Mutations in a minibinder against a DinB family protein

The target, a DinB family protein from the Terrabacteria group: MSIDVYVERGAKRTFVSAVEWPGWARSGRDEASALEALLVSAPRYAKVVASTGLGFRSPDSISDLRVVQRLPGNATTDFGAPAAVPTADTAAVRADDLKRIETLIEVTWRAFDAAVTAAKGKTLAKGPRGGGRALEKIAEHVREAERGYLSALGWGNDARDVAGVHKAVIDGFRASARGEIPPTGPRGGKRSMPRQFARRLAWHAIDHAWEIEDRAGGVTSRRAPARPTRASAPAPRAPTPRRARR

The starting binder, 73 residues long: GELDRMIKEYMKVMFEYMDVEDDMEDEDEVDEELEKRAEELSKELDEMKEEIKEKMDEEGLDPGLFEIIFPYF

Predicted complex (target, then binder):
Amino acid sequence: MSIDVYVERGAKRTFVSAVEWPGWARSGRDEASALEALLVSAPRYAKVVASTGLGFRSPDSISDLRVVQRLPGNATTDFGAPAAVPTADTAAVRADDLKRIETLIEVTWRAFDAAVTAAKGKTLAKGPRGGGRALEKIAEHVREAERGYLSALGWGNDARDVAGVHKAVIDGFRASARGEIPPTGPRGGKRSMPRQFARRLAWHAIDHAWEIEDRAGGVTSRRAPARPTRASAPAPRAPTPRRARR
Amino acid sequence: GELDRMIKEYMKVMFEYMDVEDDMEDEDEVDEELEKRAEELSKELDEMKEEIKEKMDEEGLDPGLFEIIFPYF
């Protein structure tokens, strides 16, 4: 059985993302590398969604991944986040979709929390160049990004604690899915669509959960296999201040 | 506007940082000059990030929007 994926190609980085499995997206220097990265990550994603009962089956080969759409990326893509909006994300959210997507969002929060808990008391390995955020800084970044996603959705939130922000995420998703949030802000900026919002949110939680897991597992070697040289970067596009596309 | 200029500057420094990161990952041994450069750029990015977030707040934009555009810096 094939799984539909879409490709987002930036100047420096390509993402491949599963259409029906929010949060399952990996990158590489090109489409082939990104597809392989996605395949290799499939068992990890299966663990994330295992408790949901939603029937994810890990693919065994590239032939189980079907590219249904190819899109241009942008500067955000090159900086390491999927930014393109697939046609599938413009579809209305039906009642069954709403429940499924909420379940997927919530399970990614559990994956992130589990990664943080398992890493407590450990020194996170630095990246190949000696960098990388400390655990507490990763958690702070994720909470701040959740507020950013809510802002891009057009949903108000005064809460600062995790529980309050997560309640706002679920409330905002439901309101957006029901068409209760105007698609354009008062100053004309486009707001995220509900499927887009959920996809970005799920990816961000999983990607940082896996970052924590990897770095808590002692990945410190600079002798990892050589990476391909990147192509020259295009001139970056500045994101608009009124709306984030991620 | 001023915010757009600040973001463009941040992006230029970030691309330089990414190039330094790529150079460090291609080496089998520690290169002290590359490490020093990466530390300098990382510090500069941190400072620019705080300035941009402060400007966003002044203009009524949630600073969390910065984090979703630049999720790794």
């Amino acid at each position: 059985m094939s799984i539909d994926v879409y490709v987002e190609r930036g100047a420096k980085r390509t993402f491949v993302s599963a259409v029906e499995w929010p949060g399952w997206a990996r990158s590489g220097r090109d489409e082939a590398s990104a597809l392989e990265a996605l395949l290799v990550s499939a068992p990890r994603y299966a663990k994330v969604v295992a408790s949901t009962g939603l029937g994810f089956r890990s693919p065994d080969s590239i032939s189980d991944l079907r590219v249904v759409q190819r899109l241009p990326g942008n500067a955000t893509t090159d900086f390491g986040a999927p930014a393109a909006v697939p046609t599938a994300d413009t579809a209305a959210v039906r009642a069954d979709d709403l429940k499924r997507i909420e379940t997927l969002i919530e399970v990614t929060w559990r994956a992130f929390d589990a990664a943080v808990t398992a890493a407590k008391g450990k020194t996170l390995a630095k990246g190949p160049r000696g960098g990388g955020r400390a655990l507490e800084k990763i958690a702070e970044h994720v909470r701040e990004a959740e507020r950013g996603y809510l802002s891009a959705l057009g949903w108000g939130n005064d809460a600062r604690d995790v529980a309050g922000v997560h309640k706002a995420v679920i409330d905002g998703f439901r309101a957006s899915a029901r068409g209760e949030i105007p698609p354009t802000g008062p100053r004309g900026g486009k707001r995220s669509m509900p499927r887009q919002f959920a996809r970005r949110l799920a990816w961000h939680a999983i990607d940082h959960a896996w970052e924590i897991e990897d770095r808590a597992g002692g990945v410190t070697s600079r002798r990892a296999p050589a990476r391909p040289t990147r192509a020259s970067a295009p001139a970056p596009r500045a994101p608009t201040p009124r709306r984030a596309r991620r | 506007g001023e915010l757009d200029r600040m973001i463009k500057e941040y992006m230029k420094v970030m691309f330089e940082y990414m190039d330094v990161e790529d150079d460090m990952e291609d080496e089998d041994e520690v290169d002290e000059e590359l490490e020093k450069r990466a530390e300098e750029l990382s510090k500069e990015l941190d400072e620019m990030k705080e300035e941009i977030k402060e400007k966003m707040d002044e203009e009524g934009l949630d600073p969390g929007l910065f984090e979703i555009i630049f999720p790794y810096f």

The site combined an exposed phenylalanine, a helical surface and several basic side chains. Binder helix 1 laid M11, M14, F15 and M18 against the target's F79. Binder helix 3 used L65, E67 and I68 to cover the target helix running from H141 to A152, and the binder's tail reached target G80, A81 and R133. At the edge, binder K53 and D62 formed salt bridges with target E144 and R147.

All structures and binding changes described here are a computational model's predictions, not experimental observations. Each mutant was compared with the reference, the best design up to that point, beginning with the starting binder.

1. M to I at position 24 was predicted to leave binding unchanged, and the starting binder remained the reference. This helix 1 methionine had only grazed target R222, and isoleucine found no lasting partner, so little was at stake. The binder's pose shifted, as it did in every mutant.

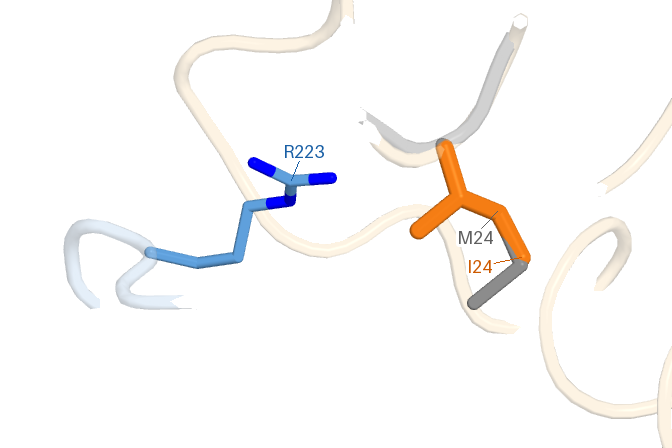
M to I at position 24 near target R223, with the old binder laid onto the new pose, the old side chain gray, the new one orange and target residues blue. Each close-up shows one of several predicted models, with close polar atoms joined by dashes; the text goes by what most predictions agree on, which may be fewer bonds.

2. P to G at position 71, with F to W at position 73, was predicted to diminish binding. In the binder's tail, proline had rested on target A81 and made backbone hydrogen bonds to R133 and H141. Glycine had only a backbone bond to target H204, while tryptophan kept the one from position 73 to target R133. Replacing a rigid ring with glycine may have loosened the tail, though the two mutations were not separated. Neither was kept.

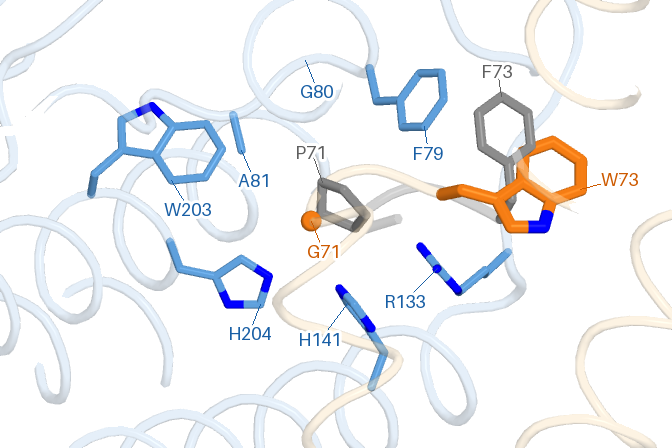
P to G at position 71 and F to W at position 73, with target residues including A81, R133, H141 and H204.

3. A mutant combining Y to Q at position 17 and F to L at position 70 was also predicted to diminish binding and was dropped. Glutamine gave up the tyrosine's faint contact with target R129. Leucine still lay against target F79, but binder P71 lost its backbone bond to target R133. The smaller side chain may have seated the tail less well.

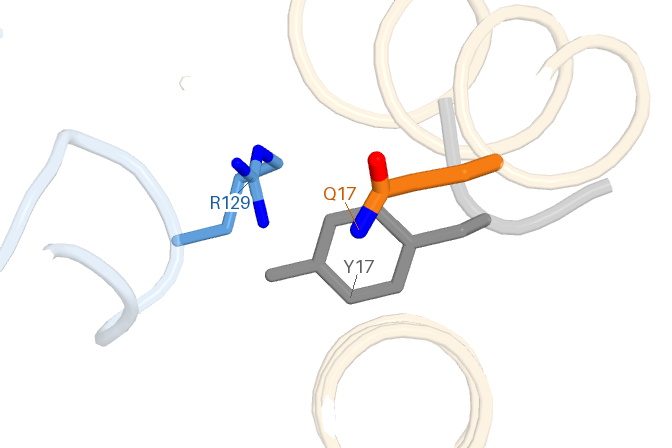
Y to Q at position 17, beside target R129.

4. F to Y at position 15 and Y to H at position 72 were together predicted to boost binding, giving a new reference. Tyrosine 15 preserved the phenylalanine's packing against target K12 and F79 and added packing and a hydrogen bond with D78. A hydroxyl next to a carboxylate is a plausible source of the gain, although it was not tested alone. Histidine 72 lost the old contact with target G80 and only brushed F79 and R133. Elsewhere, binder I69 gained a backbone bond to target T76.

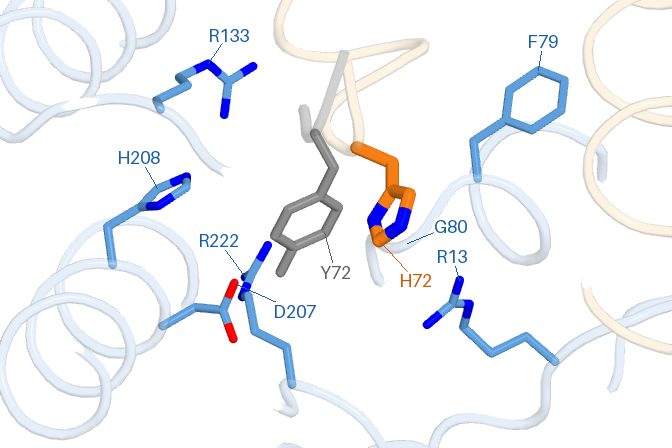
Y to H at position 72, with target residues including F79, G80, R133 and H208.

5. For L to F at position 61, the prediction was no appreciable change in binding. The larger loop residue packed against target R187, which leucine had scarcely reached, but the added contact brought no evident benefit. The reference stood.

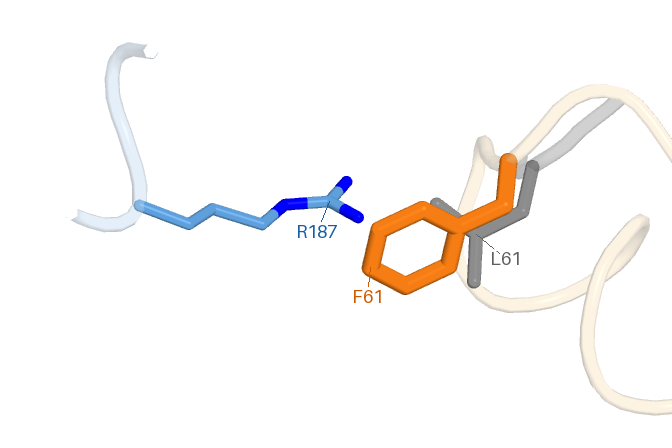
L to F at position 61, beside target R187.

6. Pairing M to D at position 14 with D to L at position 26 was predicted to diminish binding, so both were discarded. Aspartate still touched target F79, and position 26 had no stable partner before or after. The contacts therefore explained little, though a short, charged side chain is probably a poorer neighbor for an aromatic ring than methionine.

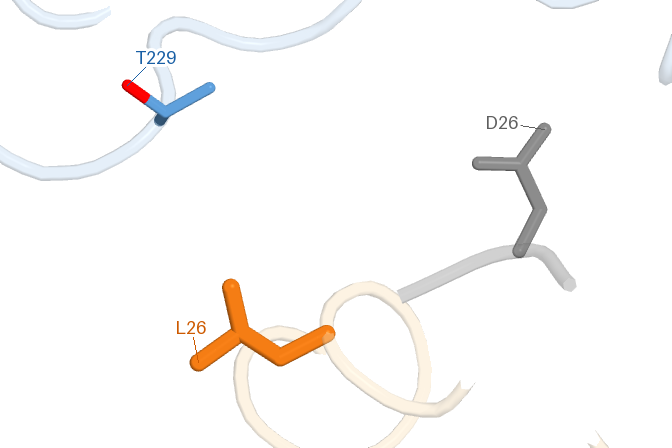
D to L at position 26 near target T229, with the old binder laid onto the new pose.

7. M to H at position 18, together with F to Y at position 73, was predicted to diminish binding and was set aside. Methionine had spanned target K12, D78 and F79, whereas histidine met only F79. Tyrosine 73 lost the backbone bond to target R133, and binder P71 came off target G80. Either the polar ring in helix 1 or the disturbed tail could have been responsible.

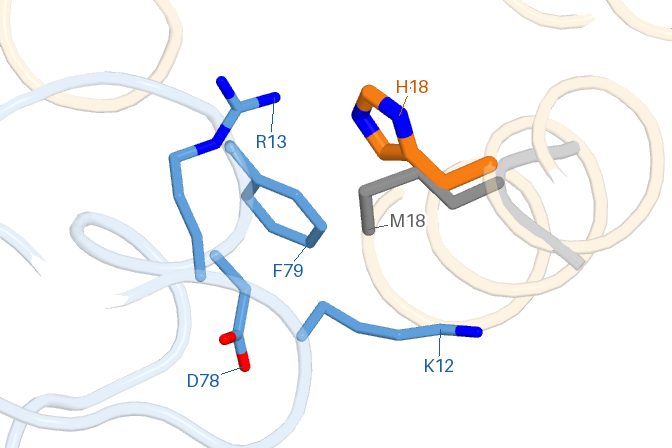
M to H at position 18, with target K12, R13, D78 and F79.

8. Y to F at position 15 and M to S at position 18 were predicted to diminish binding sharply. Removing the hydroxyl from position 15 removed the hydrogen bond to target D78, and the small, polar serine hardly reached target K12. Binder D22 also lost its salt bridges to target K12 and R29. New contacts at binder P71 apparently could not compensate for a weaker hold by helix 1, and the reference was retained.

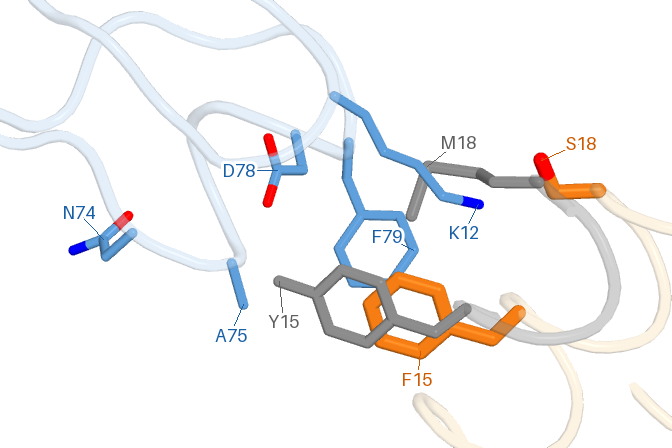
Y to F at position 15 and M to S at position 18, with target K12, N74, A75, D78 and F79.

9. Three mutations, S to I at position 42, E to Y at position 67 and F to I at position 73, were predicted to boost binding, and all passed into the reference. Glutamate 67 had formed a salt bridge with target R133 and a hydrogen bond with H141, but sat close to the like charge of E144. Tyrosine gave up those bonds, kept the packing on target H141, E144 and A145, and made a backbone bond to R200. Relief of charge repulsion may have helped, though its share could not be isolated. Position 42 stayed clear of the target, and isoleucine 73 kept the backbone bond to target R133.

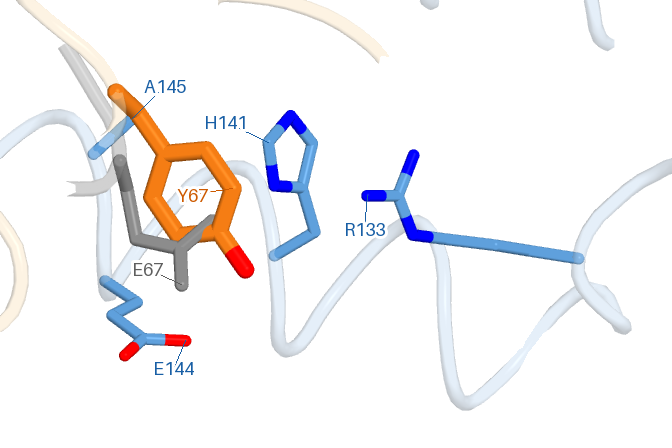
E to Y at position 67, with target R133, H141, E144 and A145.

10. Reversing a charge with D to K at position 46 had no clear predicted effect on binding and was not adopted. Neither side chain at this helix 2 position engaged the target steadily, although binder A38 and E39 came to rest against target R129.

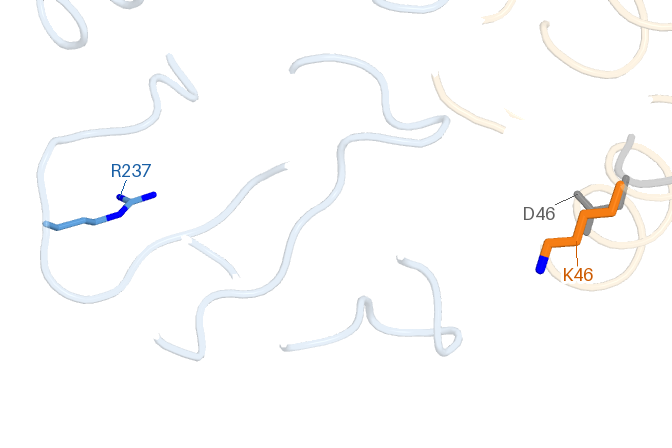
D to K at position 46, near target R237.

11. V to D at position 13 likewise left predicted binding about level, and the reference stayed. Unlike its helix 1 neighbors at positions 14 and 15, this residue made no regular target contact in either form, which probably explains why a charge was tolerated.

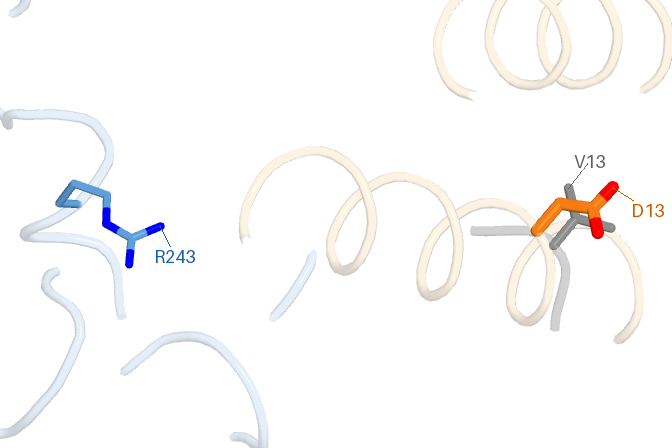
V to D at position 13, near target R243.

12. E to D at position 39, K to A at position 43 and I to M at position 68 were predicted to be neutral for binding and were not kept. Aspartate gained a salt bridge to target R129, while position 43 remained outside the interface. Methionine reproduced the isoleucine's packing on target Y149 and A152 and its backbone bond to R200, suggesting that this spot accepts more than one hydrophobic shape.

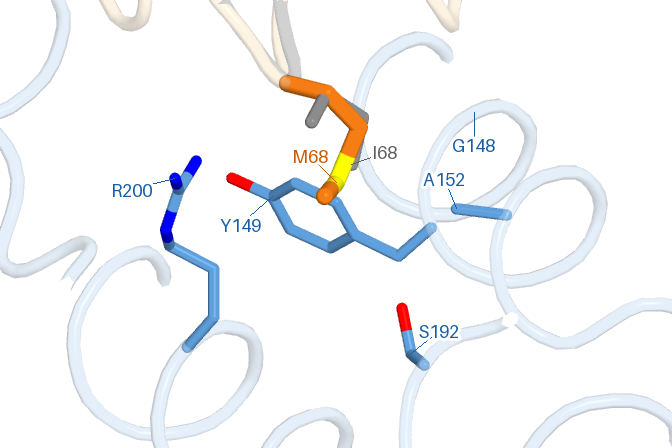
I to M at position 68, with target G148, Y149, A152, S192 and R200.

13. With K to Y at position 36, predicted binding again held steady, as did the reference. Neither lysine nor the aromatic ring found a consistent target partner from this part of helix 2.

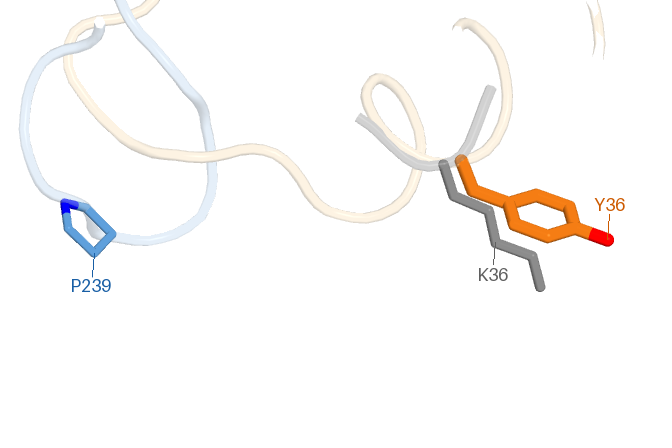
K to Y at position 36, near target P239.

14. E to D at position 35, I to V at position 42 and E to Q at position 44 made little predicted difference to binding and were left behind. The shorter acid at position 35 maintained the salt bridge to target R129, and the other two positions lay off the interface throughout.

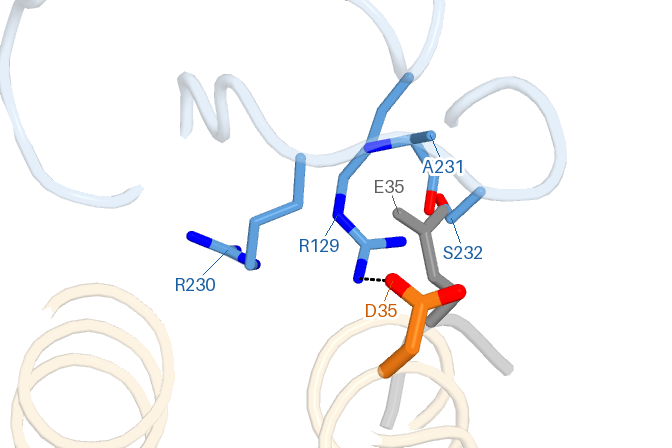
E to D at position 35, with target R129, R230, A231 and S232.

15. M to V at position 18 was predicted to boost binding, and this mutant became the reference. Valine kept the contact with target K12 but relinquished D78 and F79. Meanwhile, binder E21 and D22 gained salt bridges to target R13, and D22 packed against target R29 while losing its bridge to K12. A compact hydrophobic residue may have let helix 1 settle nearer these arginines. Small size alone seemed insufficient, given the earlier serine mutant, although that one carried a second mutation.

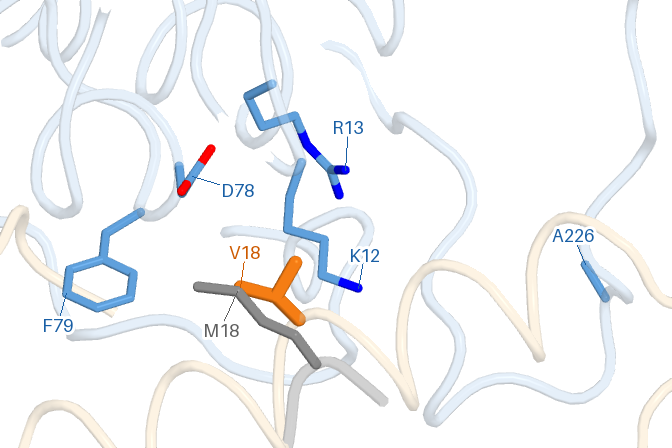
M to V at position 18, with target K12, R13, D78, F79 and A226.

16. D to F at position 22, L to W at position 65 and Y to Q at position 67 were predicted to diminish binding greatly, and none was retained. Phenylalanine lay against target R13 and R29 but could not replace the aspartate's salt bridges. Tryptophan touched only target A152, where leucine had fitted across G148, S151 and A152. Glutamine lost target H141 and the backbone bond to R200. Charge pairing and helix packing thus changed at once, and either might have dominated.

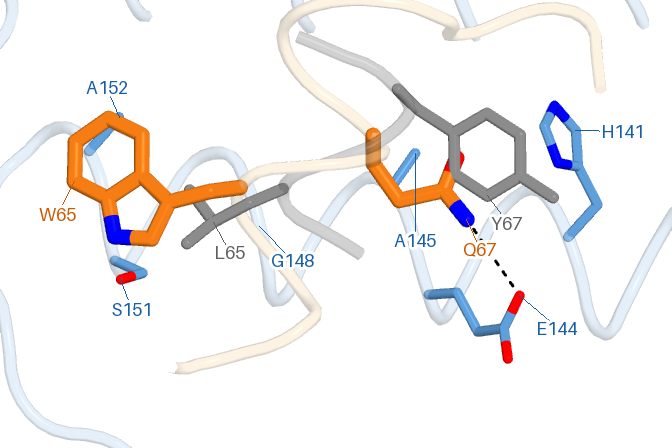
Y to Q at position 67 and L to W at position 65, with target H141, E144, A145, G148, S151 and A152.

17. A large drop in binding was predicted for M to Q at position 14, G to N at position 64 and P to R at position 71, so the reference stood. Glutamine stayed on target F79 but made that contact more polar. Asparagine pressed against target E144 and R147, where glycine had barely met the helix, and binder D62 lost its packing on target R147. Arginine forfeited the proline's contacts with target F79, G80 and A81 and brought a positive charge near R129, a likely source of repulsion.

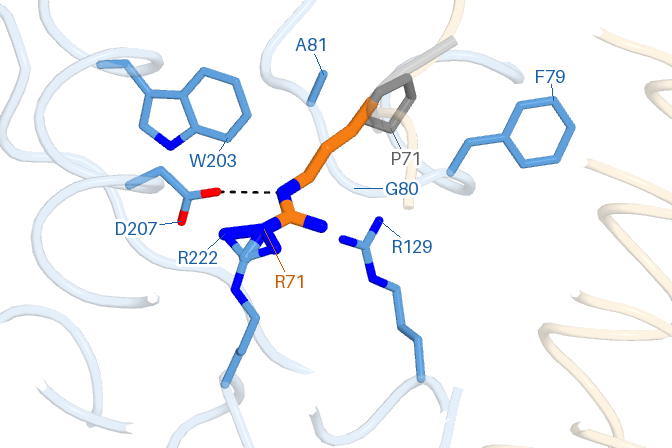
P to R at position 71, with target residues including F79, G80, A81 and R129.

18. E to R at position 29, D to I at position 62 and I to E at position 68 were predicted to diminish binding severely and were rejected. Position 29 lost a marginal contact with target R227. Isoleucine 62 exchanged the salt bridge with target R147 for packing on S151. Glutamate 68 gained a salt bridge to target R200 and a hydrogen bond to S192, but left Y149. Binder M11 and Y15 also came away from target F79. The new polar bonds apparently did not repay the lost packing and ion pair.

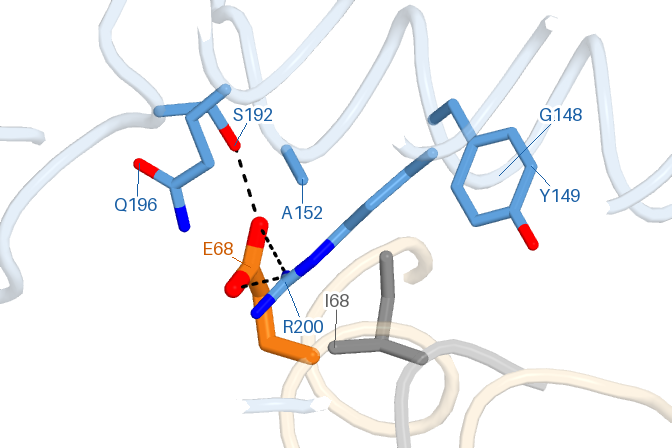
I to E at position 68, with target residues including Y149, A152, S192 and R200.

The best design was mutant 15: GELDRMIKEYMKVMYEYVDVEDDMEDEDEVDEELEKRAEELIKELDEMKEEIKEKMDEEGLDPGLFYIIFPHI

It carried Y15, V18, I42, Y67, H72 and I73 as changes from the start, and was predicted to bind far more strongly, with a confidently modelled interface. In this model, binder H72 formed a hydrogen bond with target R133 and packed against H141 and H208.

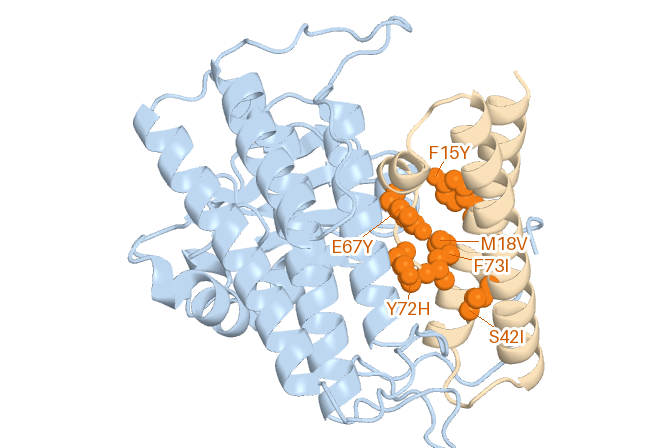
The final complex, with the target pale blue, the binder pale orange and side chains that differ from the start shown as orange spheres.

The predictions favored a binder that gripped two surfaces of this target. Around target F79, they favored hydrophobic residues at binder positions 11, 14 and 70, proline at 71, and a tyrosine at 15 able to bond with target D78. Valine suited binder position 18, beside target K12. Along the target helix from H141 to A152, they favored leucine at binder position 65, tyrosine at 67, and isoleucine or methionine at 68. Acidic residues completed the rim, with binder D19, E21, D22, E25 and D26 facing target K12, R13 and R29, and binder D62 paired with target R147.

The changes to avoid, all inferred from combined mutations, were polar residues at binder positions 14, 18 and 68, extra bulk at 64 or 65, glycine or arginine at 71, and loss of the acids at 22 and 62. Mutations confined to the periphery of the interface, including much of helix 2, made little predicted difference.